A binder for this site has to cover leucines, prolines and aromatic rings while accommodating the histidines, serine and charged side chains among them. The target is a DUF7665 domain-containing protein from Alphaproteobacteria, and the binder is a nanobody. All structures and binding effects here are predicted by computation, and none is measured at the bench.

Target sequence: MGDPLAARPDEIALRRDLAAGRFRLGVATGRWRLESIAFPHAVASVIAADGIAYGLRFECSDYPRTAVTASPWDVERDQPLAPAMWPKGTSRIPLAFNPQWKNGTCLYLPCDRVSIQGHDPWRTKHPHLLWEPSKGICKYLAIVHELLNSGEYGGRRAVAA

Starting nanobody: QVQLVESGGALVQPGGSLRLSCAASGRTVSDLNMRWYRQAPGKEREWVAYIPSDSDIILYEDSVKGRFTISRDDARNTVYLQMNSLKPEDTAVYYCAASEGPFVSDPDYWGQGTQVTVSS

Backbone model:
Amino acid sequence: MGDPLAARPDEIALRRDLAAGRFRLGVATGRWRLESIAFPHAVASVIAADGIAYGLRFECSDYPRTAVTASPWDVERDQPLAPAMWPKGTSRIPLAFNPQWKNGTCLYLPCDRVSIQGHDPWRTKHPHLLWEPSKGICKYLAIVHELLNSGEYGGRRAVAA
Amino acid sequence: QVQLVESGGALVQPGGSLRLSCAASGRTVSDLNMRWYRQAPGKEREWVAYIPSDSDIILYEDSVKGRFTISRDDARNTVYLQMNSLKPEDTAVYYCAASEGPFVSDPDYWGQGTQVTVSS
Repeated sequence: MGDPLAARPDEIALRRDLAAGRFRLGVATGRWRLESIAFPHAVASVIAADGIAYGLRFECSDYPRTAVTASPWDVERDQPLAPAMWPKGTSRIPLAFNPQWKNGTCLYLPCDRVSIQGHDPWRTKHPHLLWEPSKGICKYLAIVHELLNSGEYGGRRAVAA
Repeated sequence: QVQLVESGGALVQPGGSLRLSCAASGRTVSDLNMRWYRQAPGKEREWVAYIPSDSDIILYEDSVKGRFTISRDDARNTVYLQMNSLKPEDTAVYYCAASEGPFVSDPDYWGQGTQVTVSS
């Protein structure tokens, strides 16, 4: 008799959240979808107002106590999304989706593990955008979904030009 | 209460330069996240440039990169938009806007705008 070794707690927690009702509701309502898991990475796509699916590649080490960090991802080619294909828009969009920030390896958002470093004022100015372990990756996805479905998102405008 | 007043708009020939000013009162510009927007006739307002309170990341709309420069002068409590190599498509009313935090859909404070006209 022996108990098999448990999978890593952070991977178990991530897979549990991706199987849970909060994530599945987002899939059912067309807000996002899971593309792949290869822990510590996961790829999910977020659906924008114009129907474009934007892949995000998450690094999820020490999930959920430690926030994830994510970058735009070309799902079909399994590689970083070319800067020309990043979301465009006004106000919050070019700030959050900045290909020059950290060479395009993370989003410029308070919920992002990398980007919050060195930005303590964001904790008081935008507490609602901070990482919450209890909501996990779904909070990050919800923030991105709101941005890409806001009036600031200009992918529809760029397509029309 | 923050008040923003733009100035410097003028009629200029293509290839010319202008500097717009945004004088702030009620708060220091170093405590605010400042943006320039523009609105051409018959078009929606579009973002042009961004300078955060700490100036660590400065952003430009793609069509103005390399031609426009946003800057801040704390002594004059003023934000500038230097516009070089102006084109007819830069014709618009230019607005200065400010926000308490960087991640806002609508800035908290707006100026009245200044007209820039680039004649062909």

Numbering runs sequentially along each chain, without an antibody scheme. At the start, Phe103 in the binder's CDR3 sits among target Leu95, Tyr108, Leu109, Pro110, Trp122, His126 and Leu129, while its neighbour Pro102 rests on target Trp122 and His126. CDR2 meets target Leu95, Trp101, Tyr108 and His119, and the framework reaches the stretch around target Ser91. Each step edits the working design, the best nanobody so far, and is compared with it.

With p.Leu59Ile and p.Ser105Thr, the nanobody ranks higher. In CDR2, Ile59 keeps the leucine's contact with target Leu95 and adds Pro94. In CDR3, Ser105 only grazes target Ser91, Arg92 and Glu152, whereas threonine hydrogen-bonds to the charged pair and, through the backbone, to Ser91. Either the packing or the polar contacts could be responsible, and both edits carry forward.

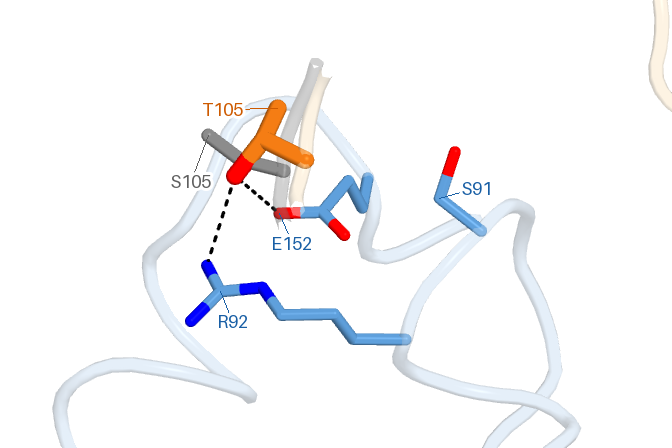
Binder p.Ser105Thr beside target Ser91, Arg92 and Glu152, with the old side chain gray, the new one orange and target residues blue. Each close-up shows one of several predicted models, with close polar atoms joined by dashes; a bond that most other predictions lack is treated as absent in the text.

Next, p.Tyr50Phe with p.Thr105Ala is expected to help. Phe50 in CDR2 lies against target Leu95 as the tyrosine does, while Ala105 gives up the threonine's hydrogen bonds, so those bonds seem dispensable. Removing a hydroxyl near a leucine may make the ring cheaper to bury, though the two effects cannot be separated. Both edits join the working design.

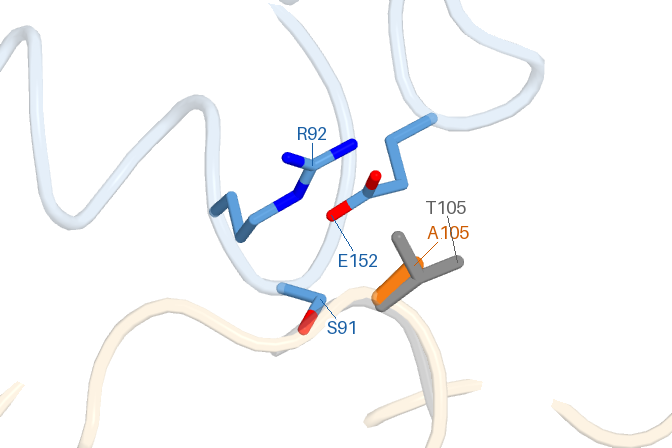
Binder p.Thr105Ala beside target Ser91, Arg92 and Glu152.

The pair p.Ser55Thr and p.Ile59Leu ranks about the same. Neither side chain at CDR2 position 55 holds a steady contact, and both isomers at 59 cover target Pro94 and Leu95, suggesting that this patch accepts either branching pattern. The working design stays as it is.

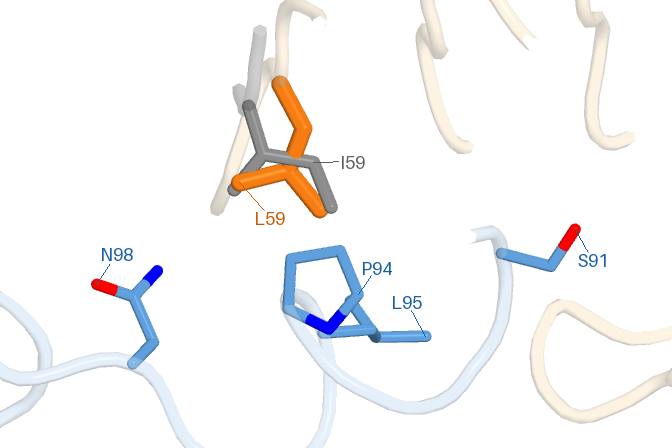
Binder p.Ile59Leu with target Ser91, Pro94, Leu95 and Asn98.

Combining p.Asp56Ala, p.Gly101His and p.Val104Trp makes binding far less likely, by the model. In the working design, Asp56 hydrogen-bonds to target Tyr108 and His119, which an alanine side chain cannot do. Gly101 and Val104 lie on either side of the Pro102 and Phe103 pair and touch the target only lightly. The variant cannot be placed reliably, so lost hydrogen bonds and added bulk are only possible causes.

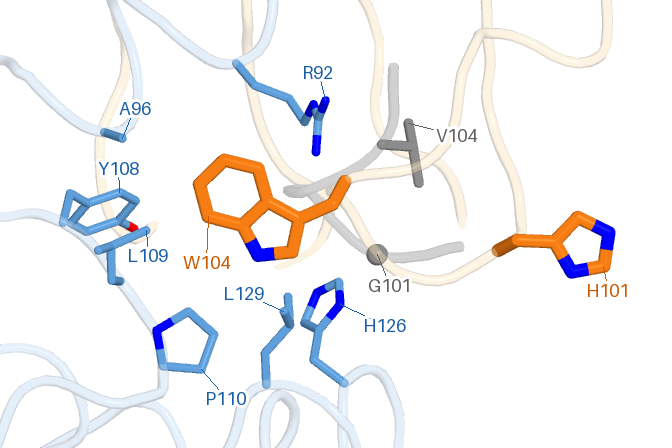
Binder p.Val104Trp and p.Gly101His near target Arg92, Tyr108, His126 and Leu129.

A variant carrying p.Asp31Ile and p.Val104Trp is expected to be a much weaker binder. It too has no dependable binding geometry. Because Asp31 in CDR1 has no lasting contact to lose, suspicion falls on the large indole next to binder Phe103, although an effect on CDR1 shape remains possible.

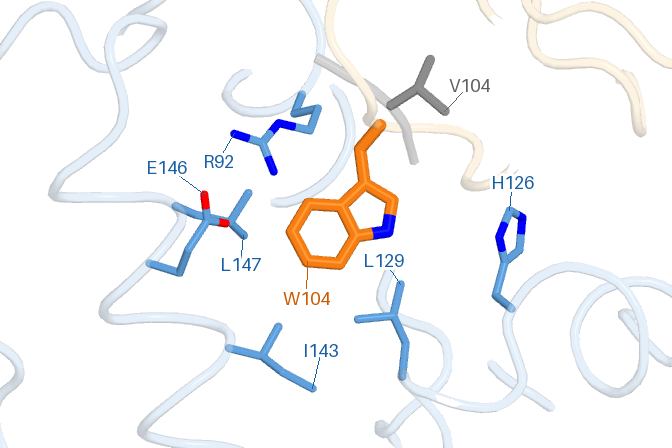
Binder p.Val104Trp near target Arg92, His126, Leu129 and Leu147.

Together, p.Glu100Lys, p.Gly101Leu and p.Val104Thr rank far lower. Lys100 loses the glutamate's light contact with target Lys125, as like charges might. Leu101 now presses on target Lys125 and His126, while Thr104 stays marginal. Meanwhile binder Pro102 leaves target Trp122, and binder Phe103 loses its backbone hydrogen bond to target His126, so the new packing seems to come at the expense of the loop's seating.

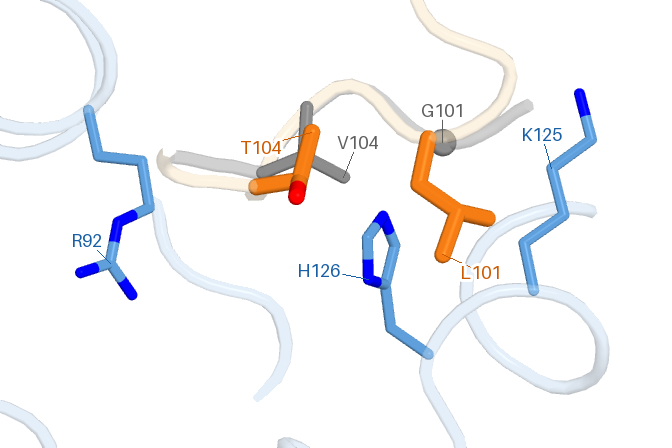
Binder p.Val104Thr and p.Gly101Leu with target Arg92, Lys125 and His126.

Pairing p.Pro102Glu with p.Val104Thr is expected to hurt. Glu102 still lies on target Trp122 and adds hydrogen bonds to it and to His126, and Thr104 remains peripheral. However, the backbone bond from binder Phe103 to target His126 disappears. Proline's ring restricts the backbone, which may be worth more here than extra polar contacts.

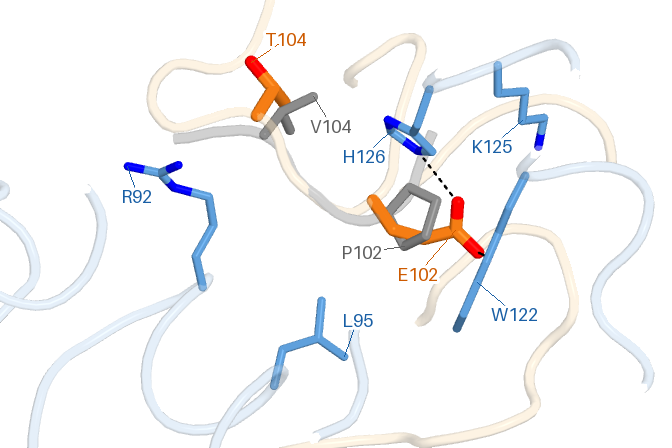
Binder p.Pro102Glu and p.Val104Thr near target Arg92, Trp122 and His126.

With p.Pro102Tyr, p.Val104Trp and p.Ala105Glu, the model finds binding much less likely. No trustworthy complex emerges, so there are no new contacts to interpret. The edits replace the proline that rests on target Trp122 and put large rings on both sides of binder Phe103, plausibly crowding it.

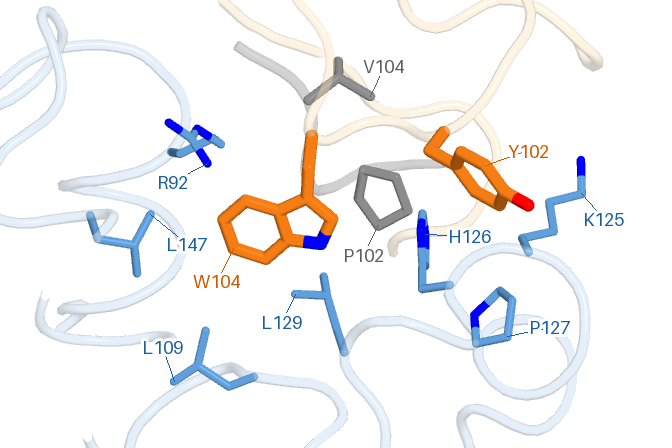
Binder p.Val104Trp and p.Pro102Tyr near target Arg92, Lys125, His126 and Leu129.

The step to p.Glu100Asp and p.Phe103Tyr ranks far lower. Asp100, like the glutamate, just brushes target Lys125. Tyr103 keeps most of the phenylalanine's neighbours and hydrogen-bonds to the backbone of target Tyr108, but loses the backbone bond to target His126. Neither it nor binder Pro102 now packs against target Trp122. Accommodating the hydroxyl probably shifts the loop in this largely nonpolar pocket, though the edit is not tested alone.

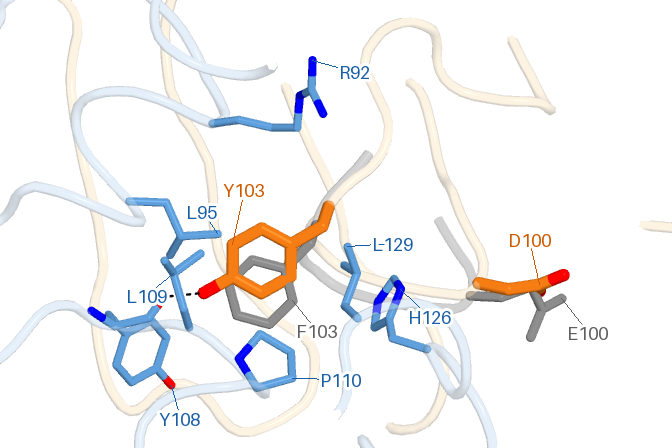
Binder p.Phe103Tyr and p.Glu100Asp with target Leu95, Tyr108, Pro110 and His126.

Introducing p.Ile59Leu and p.Gly101Leu is expected to hurt badly. Leu59 retains target Pro94 and Leu95 and appears harmless in its earlier pairing, which points to position 101. Leucine there again leans on target Lys125 and His126, and binder Pro102 again loses target Trp122. Glycine may be useful because it leaves the loop room to settle.

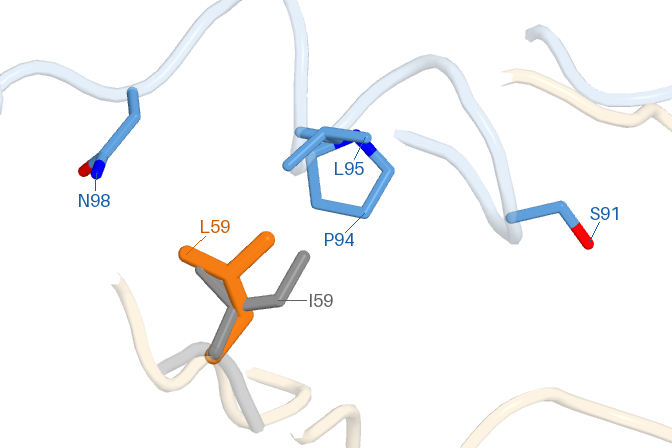
Binder p.Ile59Leu beside target Pro94 and Leu95.

In CDR1, p.Asp31Tyr with p.Arg35Glu gives what is expected to be a far weaker binder. Neither original residue has a steady target contact in the working design, and the variant finds no convincing placement. The contacts do not explain this result.

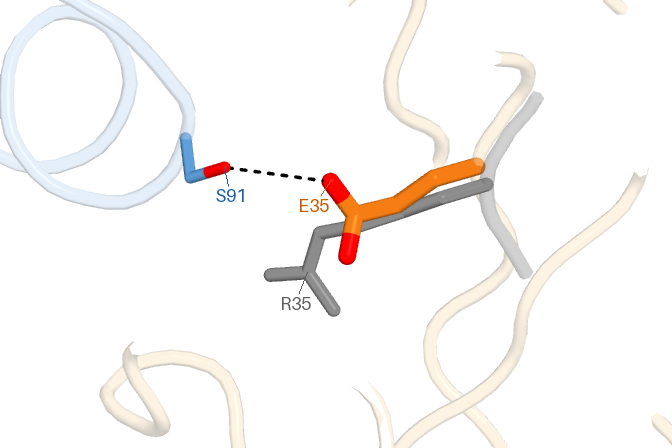
Binder p.Arg35Glu beside target Ser91.

In CDR2, p.Asp54Gly, p.Ser55Thr and p.Ile59Leu give what is expected to be a stronger binder. Gly54 gives up the aspartate's hydrogen bond to target His119, and binder Asp56 loses its bonds to target His119 and Tyr108. In exchange, binder Thr55 bonds to target Tyr108, binder Ile57 reaches target Leu95, and binder Arg35 and Trp47 engage target Ser91. The other two edits together make no clear difference earlier, so the gain traces to glycine in this combination, perhaps because it lets CDR2 rearrange. All three carry forward.

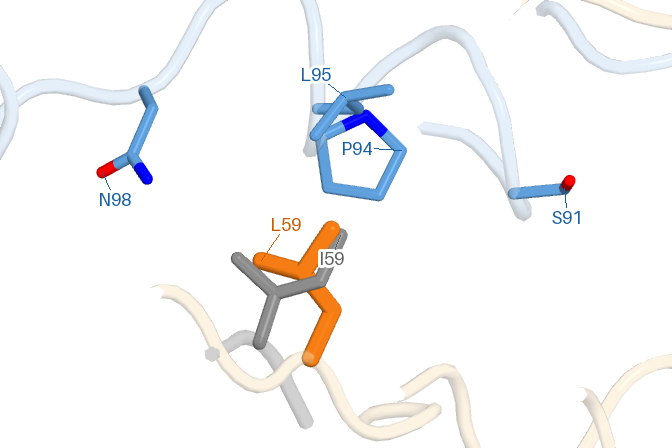
Binder p.Ile59Leu among target Ser91, Pro94, Leu95 and Asn98.

Against this working design, p.Pro102Gly with p.Val104Leu ranks far lower. The variant's position on the target is uncertain. Glycine removes the ring that meets target Trp122 and frees the backbone, while leucine enlarges a side chain that makes little contact, and either could unsettle CDR3.

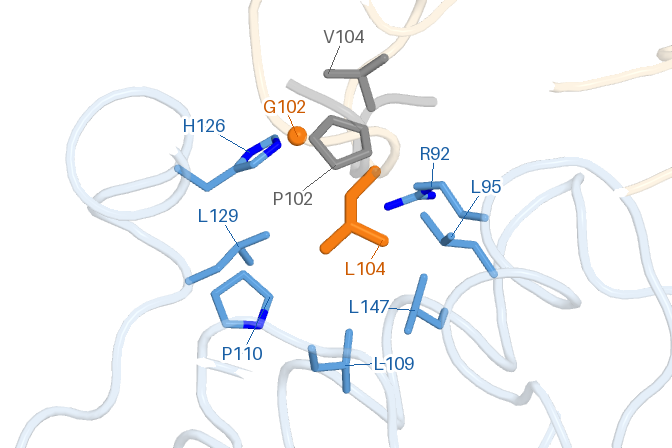
Binder p.Val104Leu and p.Pro102Gly, overlaid on the earlier design's pose, near target Arg92, Leu95, His126 and Leu129.

The edits p.Ile57Met and p.Val104Asp leave the nanobody less likely to bind, by the model. Met57 keeps target Tyr108 but trades Leu95 for Asn98 and Trp101. Asp104 only skims target Arg92 and His126, forming no salt bridge. The cost could lie in the more flexible methionine or in a charge without a partner.

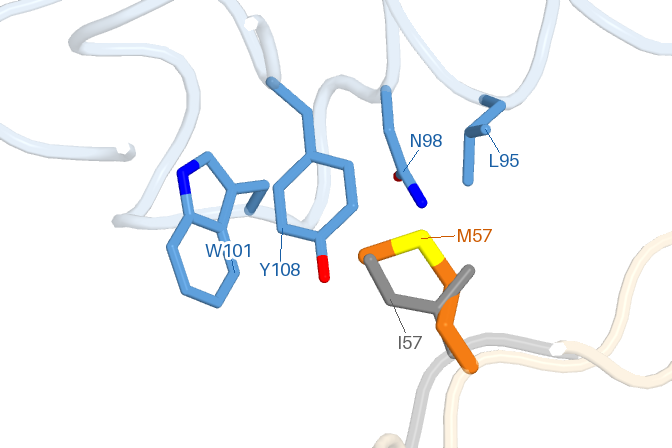
Binder p.Ile57Met with target Leu95, Asn98, Trp101 and Tyr108.

Making p.Gly101Asn and p.Pro102His together is expected to hurt greatly. The model cannot settle on a bound arrangement. Glycine and proline have unusual backbone preferences, so replacing both may undo the turn that lies against target Trp122 and His126.

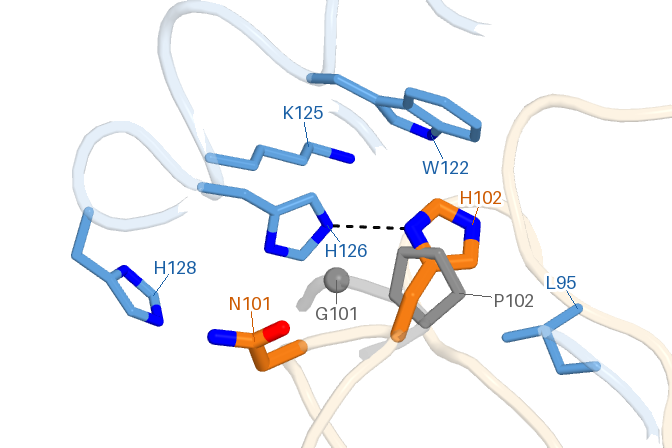
Binder p.Pro102His and p.Gly101Asn near target Trp122, Lys125 and His126.

With p.Gly101Leu and p.Val104Thr, the design ranks much lower. Thr104 makes little contact, and Leu101 once more lies on target Lys125 and His126. Binder Pro102 moves from target Trp122 to His126, and the salt bridge from binder Glu100 to target Lys125 breaks. Every Leu101 variant loses the proline's contact with Trp122, which supports the idea of a displaced loop.

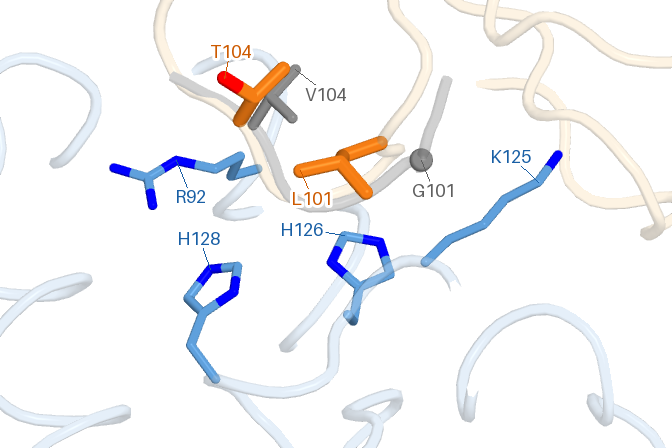
Binder p.Val104Thr and p.Gly101Leu beside target Arg92, Lys125, His126 and His128.

The combination of p.Gly54Arg, p.Pro102Glu and p.Val104Thr is far less likely to bind, by the model. Arg54 hydrogen-bonds to target His119 and the Gly118 backbone, Glu102 bonds to target Trp122 and His126, and Thr104 stays at the margin. Yet binder Thr55 loses target Tyr108, and binder Phe103 loses its backbone bond to target His126. Disturbing both loops may explain why the drop exceeds that seen with the same CDR3 pair in the earlier background.

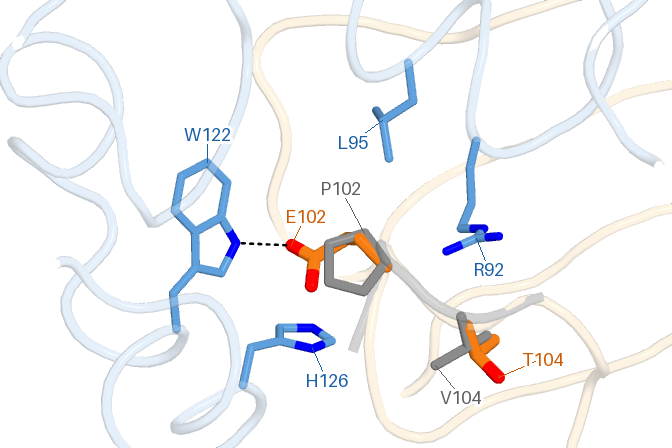
Binder p.Pro102Glu and p.Val104Thr with target Arg92, Leu95, Trp122 and His126.

The best design overall carries p.Tyr50Phe, p.Asp54Gly, p.Ser55Thr and p.Ser105Ala, with position 59 back at leucine. It ranks far higher than the start, and its interface is predicted with confidence.

Final nanobody: QVQLVESGGALVQPGGSLRLSCAASGRTVSDLNMRWYRQAPGKEREWVAFIPSGTDIILYEDSVKGRFTISRDDARNTVYLQMNSLKPEDTAVYYCAASEGPFVADPDYWGQGTQVTVSS

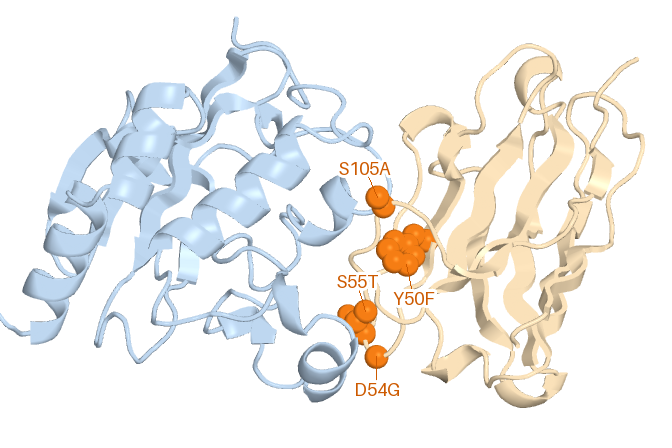
The whole final complex, with the target pale blue, the binder pale orange and side chains that differ from the start as orange spheres.

The predictions favor a binder that seats Phe103 in the target's nonpolar pocket, with a backbone hydrogen bond to target His126. Ahead of it in CDR3, they favor a rigid Pro102 on target Trp122, glycine at 101, and Glu100 paired with target Lys125. Binder position 105 can be small and nonpolar, and valine is the safest choice at 104, although it is never edited alone.

Elsewhere on the binder, hydrophobic Trp47, Phe50, Ile57 and either leucine or isoleucine at 59 cover the surface around target Pro94 and Leu95. Binder Gly54 goes with a Thr55 that bonds to target Tyr108, and binder Arg35 bonds to target Ser91. Mostly on the evidence of combined edits, the predictions disfavor bulk at binder positions 101 and 104, replacement of Pro102, a hydroxyl on the ring at 103 and a reversed charge at 35. They also give little reward for new contacts that cost CDR3 its hold on target Trp122 and His126.